Reading an antibody interface: Penicillium aminoglycoside phosphotransferase domain

The target is an aminoglycoside phosphotransferase domain-containing protein from Penicillium, and the binder is an antibody Fv, with each chain (VH and VL) numbered sequentially.

Target sequence: MTKFSSIAENLPDESVREMNFLDSSFFKEPSKSLPTPAQVRALSTDIHANPQPQPVVFEECEVFVKFGPYVTVAEAQCLWMIKRTFGNEIPVPEIFGWRVDEENYVFLYMELIQGQTLQDGWNELDS
Starting VH and VL sequences: VH: EVQLQESGPSLVKPSQTLSLTCSVTGDWDFGFSLSWIRKFPGNKLEYMGYINLNGETNYHPSLKSRISITRDTSKNQYYLQLNSVTTEDTATYYCASFTGDVWGAGTTVTVSS VL: DIVLTQSPATLSVTPGDSVSLSCRASQSVDFELHWYQQKSHESPRLLIKYASTRESGIPSRFSGSGSGTDFTLSINSVETEDFGMYFCQQSDTTPRTFGGGTKLEIK

Folding the sequences together gives this model.
């Protein structure tokens, strides 16, 4: 696949600690900035020792943030490549960027997808 | 839960090196960033430094010439080394997670001739 | 270094009283101010992170407020287990620093 090959040769640089995908829908307004890792951690309800913390949602700017010790920039590269190769044919969130903080935790910033309230349905089933 | 426990000597002579170990136990199978903090007589706390997931360190500037923080991921242990101690290094020493939500019990070290 | 000044140094209260503890930074730390409790013979315990977010398992009588240079820890209806030392700590600027503490003691 020539298109797939070309996209793979232009993957976002994994060594960058603060990545903004400026061509993404989030940055259509040039004054926008992604929440910082500190802002994400301030809203997290998980203890530090949790290896898979719950994602944090910023509803005002419609950003979903996945972070943790096992999260990698390769996951962002994968989402970036899938969206550019398949567009809306595969329903994956658009990736807006990433941050790596002083602990080397990776924070992935992506499109907030409708239905990410499945946690509420889960709680009702447990009752 | 993750648990932290400091161990090492309770008495060290001036000019010697203070060496402490922080042991990590519990239902946890990954490394995390770890801090060393000390509490002086009189309830003054000092953030000594930390080591991050990649093994990179950050030290308090006043300690930078004589402090070393290292780790051994195979043993789930972190180490503090403080060279050339004086009586002003007498304190209770803690290891803690970088975000401060998990602390060891602390170990009291007296520097005395 | 950012100096954190806590006041008062000692606060003598009766259980059931409501109190406020102050932490003032020598320069802005934005919202990166955290509160710890330390009882006698115990290690510090994180109460409030990032100025106002209560840590998991901390009773709702504890709350934090402020930003920039002025921060407050509030305890509604102090309980007997609340007596001890309280420290603020900033993480905005290296090195991380602690305040001098406020001792909360029984009247």
């Amino acid at each position: 696949m020539t298109k797939f090959s070309s996209i793979a040769e232009n993957l976002p640089d994994e060594s960058v600690r603060e990545m903004n995908f400026l061509d993404s829908s989030f940055f259509k307004e040039p004054s926008k900035s992604l929440p910082t890792p500190a802002q994400v951690r301030a809203l997290s309800t998980d203890i530090h020792a949790n290896p898979q913390p719950q994602p944090v949602v910023f509803e005002e700017c419609e950003v979903f943030v996945k972070f943790g010790p096992y999260v990698t920039v390769a996951e962002a590269q994968c989402l970036w490549m899938i969206k550019r190769t398949f567009g809306n044919e595969i329903p994956v969130p658009e990736i807006f960027g990433w941050r790596v903080d002083e602990e080397n935790y990776v924070f992935l910033y992506m499109e907030l997808i409708q239905g990410q309230t499945l946690q509420d349905g889960w709680n009702e089933l447990d009752s | 839960e993750v648990q932290l426990q400091e161990s090492g000597p309770s008495l060290v002579k001036p000019s010697q090196t203070l060496s402490l170990t922080c042991s990590v136990t519990g239902d946890w199978d990954f490394g995390f960033s770890l801090s060393w903090i000390r509490k002086f007589p009189g309830n003054k706390l000092e953030y000594m430094g930390y080591i991050n997931l990649n093994g990179e360190t950050n030290y308090h500037p006043s300690l930078k010439s004589r402090i070393s923080i290292t780790r051994d991921t195979s043993k789930n242990q972190y180490y503090l080394q403080l060279n050339s101690v004086t009586t002003e290094d007498t304190a209770t020493y803690y290891c803690a997670s970088f975000t401060g939500d998990v602390w060891g019990a602390g170990t009291t070290v007296t520097v005395s001739s | 270094d950012i100096v954190l000044t806590q006041s008062p140094a000692t606060l003598s209260v009766t259980p059931g009283d409501s109190v406020s503890l102050s932490c003032r930074a020598s320069q802005s730390v934005d919202f990166e101010l955290h509160w710890y409790q330390q009882k006698s013979h115990e290690s510090p315990r994180l109460l409030i992170k990032y100025a106002s977010t209560r840590e998991s398992g901390i009773p709702s009588r504890f709350s934090g407020s402020g930003s920039g240079t002025d921060f407050t820890l509030s305890i509604n209806s102090v309980e007997t287990e609340d007596f001890g030392m309280y420290f603020c700590q900033q993480s905005d600027t290296t090195p991380r620093t602690f305040g001098g503490g406020t001792k909360l003691e029984i009247k």

The structures, contacts and binding changes below are all what a computational model predicts, not what anyone has observed.

Step 1. Problem: If VH L53I/T99E/D101Q were adopted, would it be worth keeping for binding purposes? In the starting design, VH Leu53 pairs backbone to backbone with target Glu103 and also packs against Asn104 and Tyr105. VH Thr99 and Asp101 both hydrogen-bond to His48.
Solution: Yes, predicted binding improves, and all three substitutions enter the working design. Ile53 keeps Asn104 and Tyr105 but gives up Glu103, while Gln101 still packs on His48. Glu99 forms a salt bridge with target Arg41, and VL Arg96 gains one with Glu102. These new charge pairs probably help, though the three substitutions are not separated.

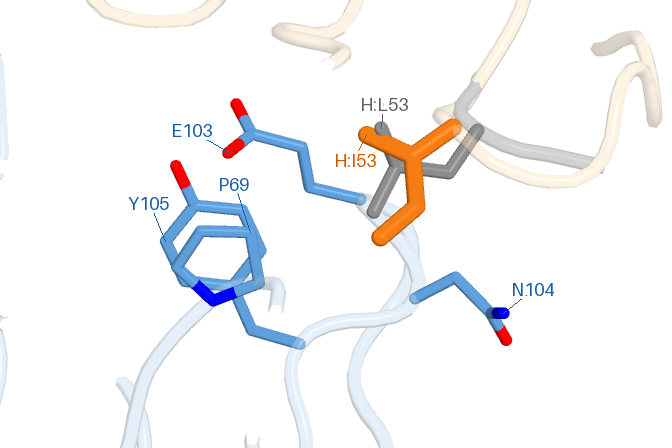
VH L53I near target Pro69, Glu103, Asn104 and Tyr105, with the old side chain in gray, the new one in orange and the target in blue. Throughout, dashed lines are the polar contacts of just the one model drawn; the text goes by what most predictions agree on, which may be fewer bonds.

Step 2. Problem: Which direction does binding move with VH F30D/F32T/N52V? Phe30 lies against target Pro51, Pro69 and Tyr70, and Phe32 against His48. The Asn52 side chain hydrogen-bonds to the backbone of Glu102 and packs on Glu103.
Solution: Sharply downward, by prediction, so the working design stays as it was. The model finds no placement of this variant it can trust, which leaves the new contacts unreadable. One likely factor is that valine's side chain cannot make the hydrogen bond that Asn52 makes.

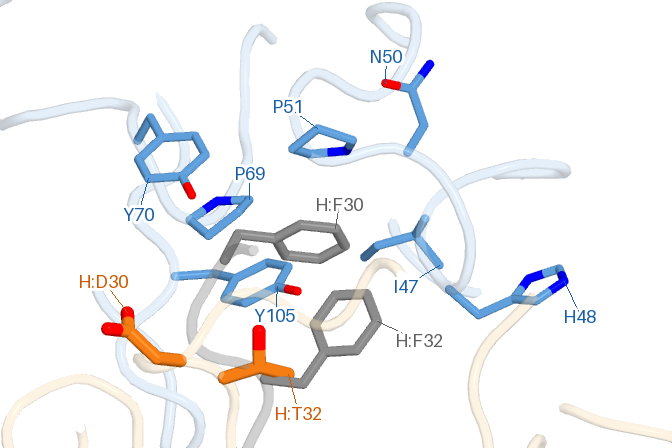
VH F30D and F32T, laid onto the earlier design's pose, near target Ile47, His48, Asn50, Pro51, Pro69, Tyr70 and Tyr105.

Step 3. Problem: Were the binder to carry VH Y50T/F98I/Q101T, how would it fare against the target relative to the working design? Tyr50 only grazes target Glu102. Phe98 packs on Glu102 and Glu103, and Gln101 on His48.
Solution: Likely far worse, and none of the three is kept. Again the modelled pose is too uncertain to show what the new residues touch. All three replacements are smaller than the residues they replace, so they may cover less of the target, but the trial cannot say which one matters most.

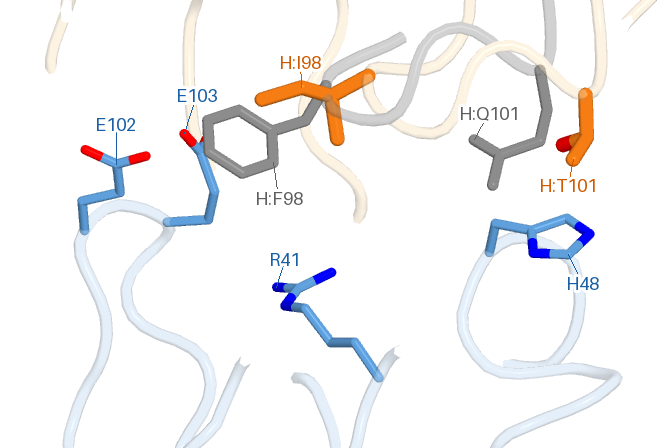
VH F98I and Q101T near target Arg41, His48, Glu102 and Glu103.

Step 4. Problem: What is the expected affinity change for the VH F32V/N52K, VL E55L variant? VH Phe32 packs on target His48, and VH Asn52 holds the Glu102 backbone while packing on Glu103. VL Glu55 has no lasting contact with the target.
Solution: A decrease, so the substitutions are dropped. Val32 still reaches His48, and Lys52 keeps the hydrogen bond to the Glu102 backbone but no longer packs on Glu103. Leu55 touches nothing, as before. Nearby, VH Phe30 loses Pro51 and Tyr70, and VH Ile53 loses Asn104. The longer, charged lysine may fit less well than asparagine.

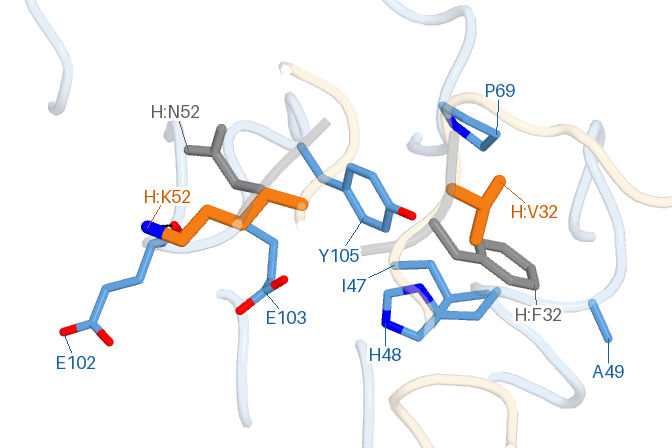
VH F32V and N52K near target Ile47, His48, Ala49, Pro69, Glu102, Glu103 and Tyr105.

Step 5. Problem: If VH F30D/S33D/F98M were adopted, would it be worth keeping for binding purposes? Phe30 covers target Pro51, Pro69 and Tyr70. Ser33 sits against Glu103, and Phe98 against Glu102 and Glu103.
Solution: No, predicted binding declines severely, and the working design is unchanged. The model cannot place the variant with confidence. Asp33 would bring a negative charge toward the negatively charged Glu103, a plausible source of repulsion, but the share of each substitution is unknown.

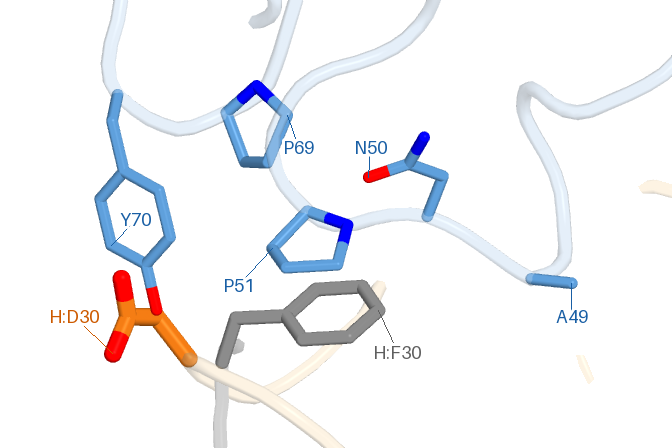
VH F30D, laid onto the earlier design's pose, near target Ala49, Asn50, Pro51, Pro69 and Tyr70.

Step 6. Problem: Which direction does binding move with VH N54K, VL F31T/Y50D? VH Asn54 hydrogen-bonds to target Asn104. VL Phe31 packs on Ala38, Gln39 and Ala42, and VL Tyr50 on Ala38, Arg41 and Ala42.
Solution: Steeply downward in the prediction, and nothing carries forward. No reliable pose emerges, so the new contacts stay unknown. The VL changes remove two aromatic rings from the patch around Ala38 and Ala42, which probably costs packing, although VH N54K may contribute too.

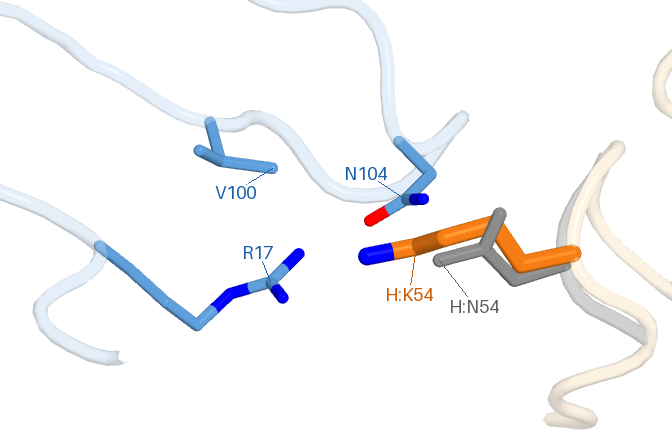
VH N54K, laid onto the earlier design's pose, near target Arg17, Val100 and Asn104.

Step 7. Problem: Were the binder to carry VL F31A/E55T, how would it fare against the target relative to the working design? Phe31 packs on target Ala38, Gln39 and Ala42. Glu55 makes no lasting contact.
Solution: Likely worse, so both substitutions are set aside. Ala31 loses all three contacts, and Thr55 is as detached as Glu55 was. VH Glu99 packs more closely on Arg41, which does not make up the difference. Since position 55 is idle either way, the loss points to the small alanine at position 31, though the trial does not prove it.

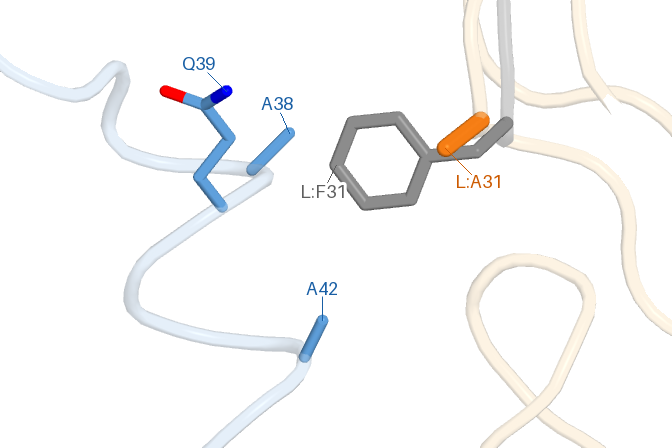
VL F31A near target Ala38, Gln39 and Ala42.

Step 8. Problem: What is the expected affinity change for the VH D29E/I53T, VL T53I variant? VH Asp29 grazes target Tyr70, and VH Ile53 packs on Asn104 and Tyr105. The VL Thr53 side chain hydrogen-bonds to the backbone of Ala42.
Solution: A decrease, and the working design stands. VH Glu29 still only grazes the target, now at Pro51 and Tyr70. VH Thr53 merely brushes Glu103 and Tyr105, while VL Ile53 trades its hydrogen bond for packing on Ala42. VL Tyr50 also loses Ala38. The smaller, more polar VH Thr53 probably packs less well than isoleucine, but the effects are not isolated.

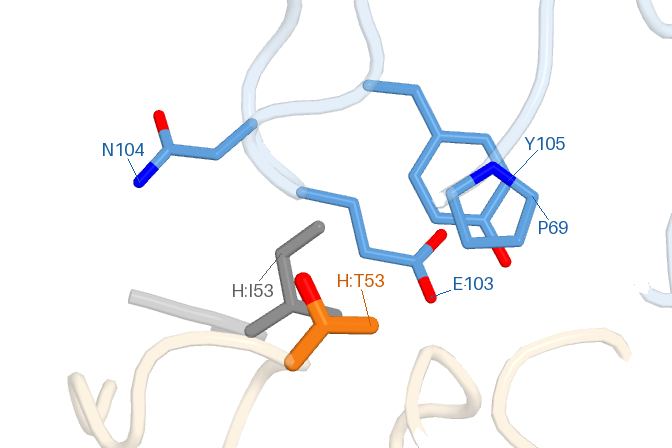
VH I53T near target Pro69, Glu103, Asn104 and Tyr105.

Step 9. Problem: If VH F32E/Y50F/E56D were adopted, would it be worth keeping for binding purposes? Phe32 packs on target His48. Tyr50 grazes Glu102, and Glu56 grazes Asn104.
Solution: Not especially; predicted binding barely changes, and the working design is retained. Glu32 still packs on His48, Phe50 now packs on Glu102 and Glu103, and Asp56 hydrogen-bonds to Asn104. The Gly31 backbone also gains a hydrogen bond to Tyr105. Against that, Phe30 loses Tyr70 and Ile53 loses Asn104, so gains and losses may roughly cancel.

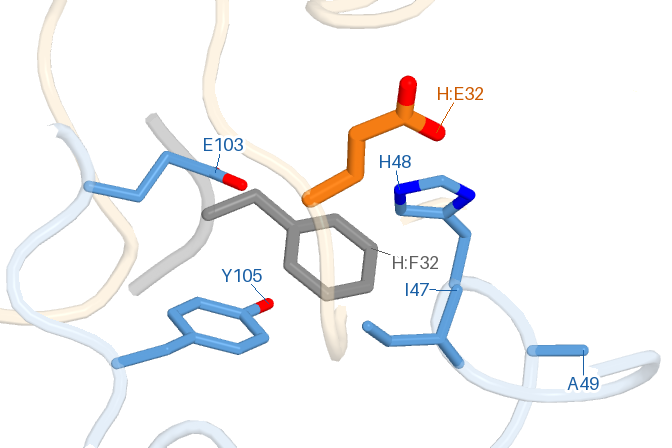
VH F32E near target Ile47, His48, Ala49, Glu103 and Tyr105.

Step 10. Problem: Which direction does binding move with VH G31P/F32P? Gly31 barely meets target Tyr70, while Phe32 packs on His48.
Solution: Upward, by prediction, and both prolines join the working design. Neither makes a lasting contact of its own, and the His48 packing from position 32 disappears. The one recorded gain is distant: VL Lys49 now packs on Ala42. The contacts do not explain the improvement.

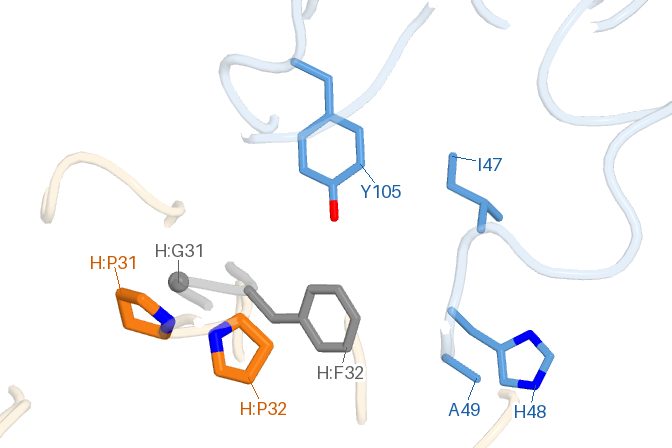
VH G31P and F32P near target Ile47, His48, Ala49 and Tyr105.

Step 11. Problem: Were the binder to carry VL F31M/Y50S/R96E, how would it fare against the target relative to the working design? Phe31 packs on target Ala38 and Gln39, and Tyr50 on Ala38, Arg41 and Ala42. Arg96 forms a salt bridge with Glu102.
Solution: Likely far worse, and all three are rejected. The model has no dependable pose to read. Glu96 would reverse the charge facing Glu102, turning attraction into probable repulsion, but the two lost aromatic residues may matter as well.

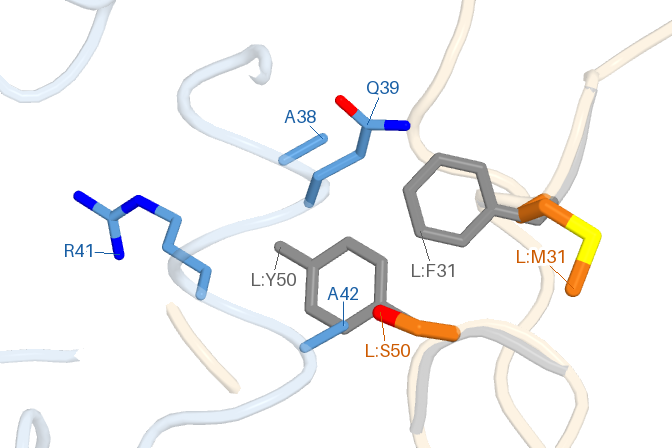
VL F31M and Y50S, laid onto the earlier design's pose, near target Ala38, Gln39, Arg41 and Ala42.

Step 12. Problem: What is the expected affinity change for the VH F30Y/E99S variant? Phe30 packs on target Pro51, Pro69 and Tyr70. Glu99 holds Arg41 through a salt bridge.
Solution: A large decrease, so neither substitution is kept. Tyr30 retains Pro69 and Tyr70 and adds a hydrogen bond to Tyr105, but Ser99 has no lasting contact. VL Lys49 also loses its hold on Arg41 and Ala42. The uncharged serine cannot replace the salt bridge, which is a likely cause, though not an isolated one.

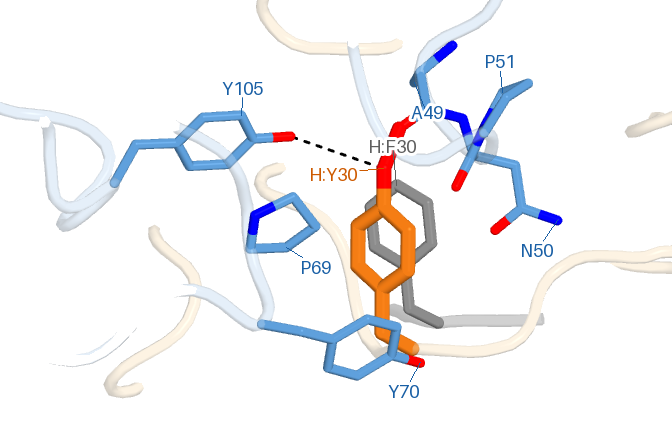
VH F30Y near target Ala49, Asn50, Pro51, Pro69, Tyr70 and Tyr105.

Step 13. Problem: If VH W28S/F30Y, VL T93S were adopted, would it be worth keeping for binding purposes? VH Trp28 grazes target His48, and VH Phe30 packs on Pro51, Pro69 and Tyr70. VL Thr93 has no steady contact.
Solution: Yes, predicted binding improves, and all three enter the working design. None of the new residues holds the target steadily. Instead, VH Pro31 packs on Pro69, and VH Ile53 regains both its backbone pairing with Glu103 and its packing there. Those neighboring gains may outweigh the lost Phe30 contacts. Tyr30 is evidently tolerable here, which turns more suspicion on E99S in step 12.

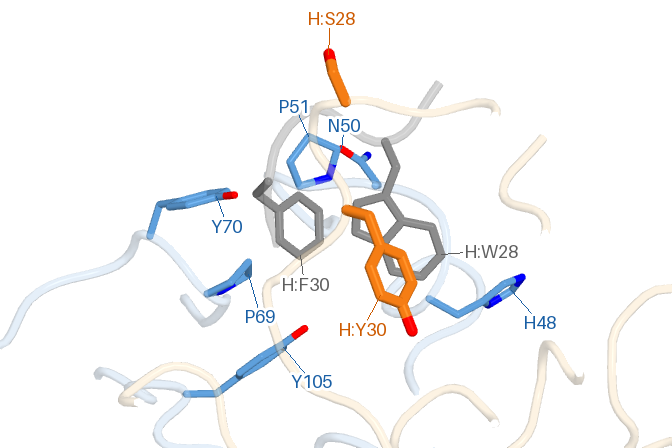
VH W28S and F30Y near target His48, Asn50, Pro51, Pro69, Tyr70 and Tyr105.

Step 14. Problem: Which direction does binding move with VH E56D/Q101T, VL T53I? VH Glu56 hydrogen-bonds to target Asn104, and VH Gln101 packs on His48. The VL Thr53 side chain hydrogen-bonds to the Ala42 backbone.
Solution: Far downward in the prediction, so the working design does not change. Asp56 keeps its hydrogen bond, but Thr101 loses His48, and VL Ile53 packs on Ala42 without the hydrogen bond. VH Pro31 loses Pro69, and VH Ile53 loses its backbone pairing with Glu103. Thr101, smaller than glutamine, may leave His48 poorly covered; the trial does not single it out.

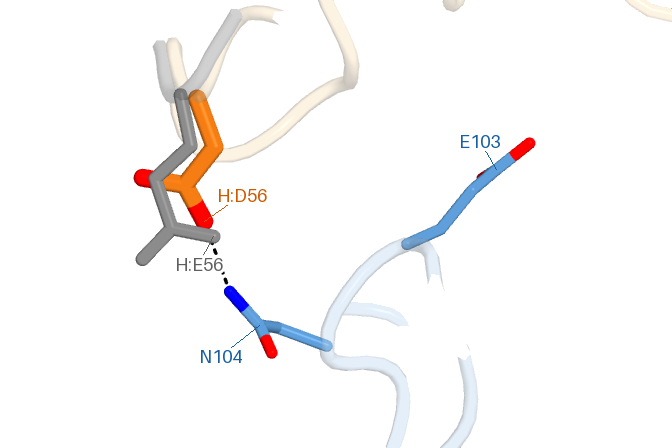
VH E56D near target Glu103 and Asn104, with the old binder laid onto the new pose.

Step 15. Problem: Were the binder to carry VH I53Y/N54Q, VL E32M, how would it fare against the target relative to the working design? VH Ile53 packs on target Pro69, Glu103, Asn104 and Tyr105 and pairs with the Glu103 backbone. VH Asn54 packs on Asn104, and VL Glu32 on Ala38.
Solution: Likely far worse, and the substitutions are discarded. VH Tyr53 gains a hydrogen bond to the Pro69 backbone but loses Glu103 and Asn104. Gln54 only grazes Asn104, while VL Met32 still packs on Ala38. VH Asn52 also loses the Glu102 backbone. The bulkier tyrosine probably disturbs this close fit, with N54Q a possible partner in the loss.

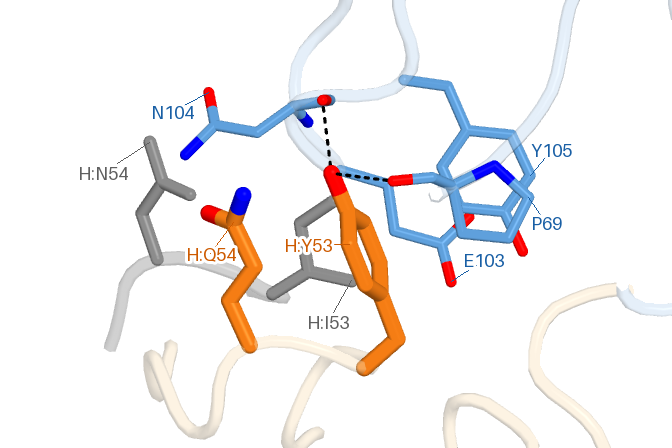
VH I53Y and N54Q near target Pro69, Glu103, Asn104 and Tyr105.

Step 16. Problem: What is the expected affinity change for the VH P31N/F98W, VL F31H variant? VH Pro31 packs on target Pro69, and VH Phe98 on Glu102 and Glu103. VL Phe31 packs on Ala38 and Gln39.
Solution: A decrease, and the working design is left intact. VH Asn31 and VL His31 both lack steady contacts. VH Trp98 keeps Glu103 and reaches Arg41 but leaves Glu102, whose salt bridge with VL Arg96 also disappears. The larger tryptophan may crowd that charge pair, though the three effects remain entangled.

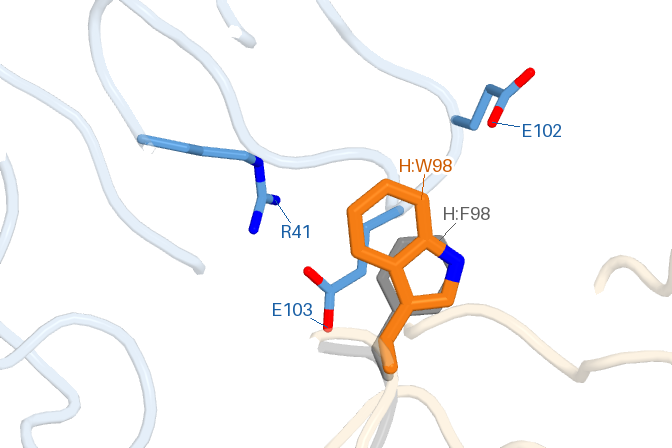
VH F98W near target Arg41, Glu102 and Glu103.

The best design overall is the working design from step 13, predicted to bind far better than the start. It carries VH W28S/F30Y/G31P/F32P/L53I/T99E/D101Q and VL T93S.

Final VH and VL sequences: VH: EVQLQESGPSLVKPSQTLSLTCSVTGDSDYPPSLSWIRKFPGNKLEYMGYININGETNYHPSLKSRISITRDTSKNQYYLQLNSVTTEDTATYYCASFEGQVWGAGTTVTVSS VL: DIVLTQSPATLSVTPGDSVSLSCRASQSVDFELHWYQQKSHESPRLLIKYASTRESGIPSRFSGSGSGTDFTLSINSVETEDFGMYFCQQSDSTPRTFGGGTKLEIK

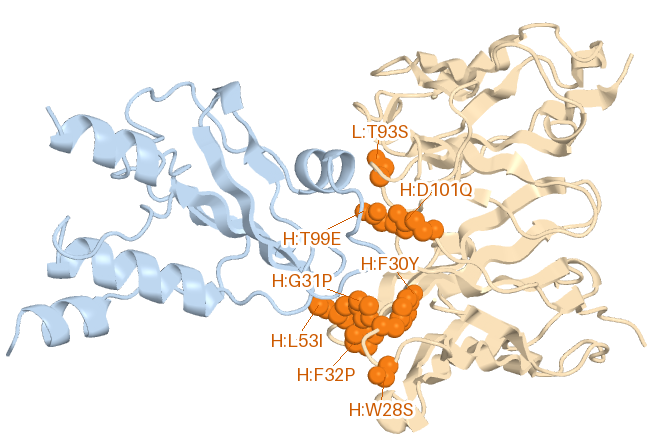
The whole final complex, with the target in pale blue, the binder in pale orange and the side chains that differ from the start as orange spheres.

What this target wants from a binder

The predictions favor VH Ile53 against target Pro69, Glu103, Asn104 and Tyr105; trials with threonine or tyrosine there fall short. Beside it, they favor asparagine at VH 52 and 54, and every trial that replaces either one loses ground. An acid at VH 56 can hydrogen-bond to Asn104, whether glutamate or aspartate.

Charge should be matched. VH Glu99 suits Arg41, and VL Arg96 suits Glu102. Acids at VH 33 or VL 96, close to Glu102 and Glu103, are best avoided, as both appear only in trials that fail badly.

On the VL side, aromatic residues at 31 and 50 suit the patch around Ala38 and Ala42. The case for Phe31 is the clearer one, and even histidine there loses contact. VL Thr53 is also worth keeping for its hydrogen bond to the Ala42 backbone. In VH, phenylalanine at 98 and glutamine at 101 look safest, although their replacements were always tested in company.

VH 28 to 32 is more forgiving. Tyrosine is acceptable at 30, whereas aspartate appears only in failing trials, and position 32 tolerates several residues. The prolines at 31 and 32 are favored as a pair, for reasons the contacts leave largely open.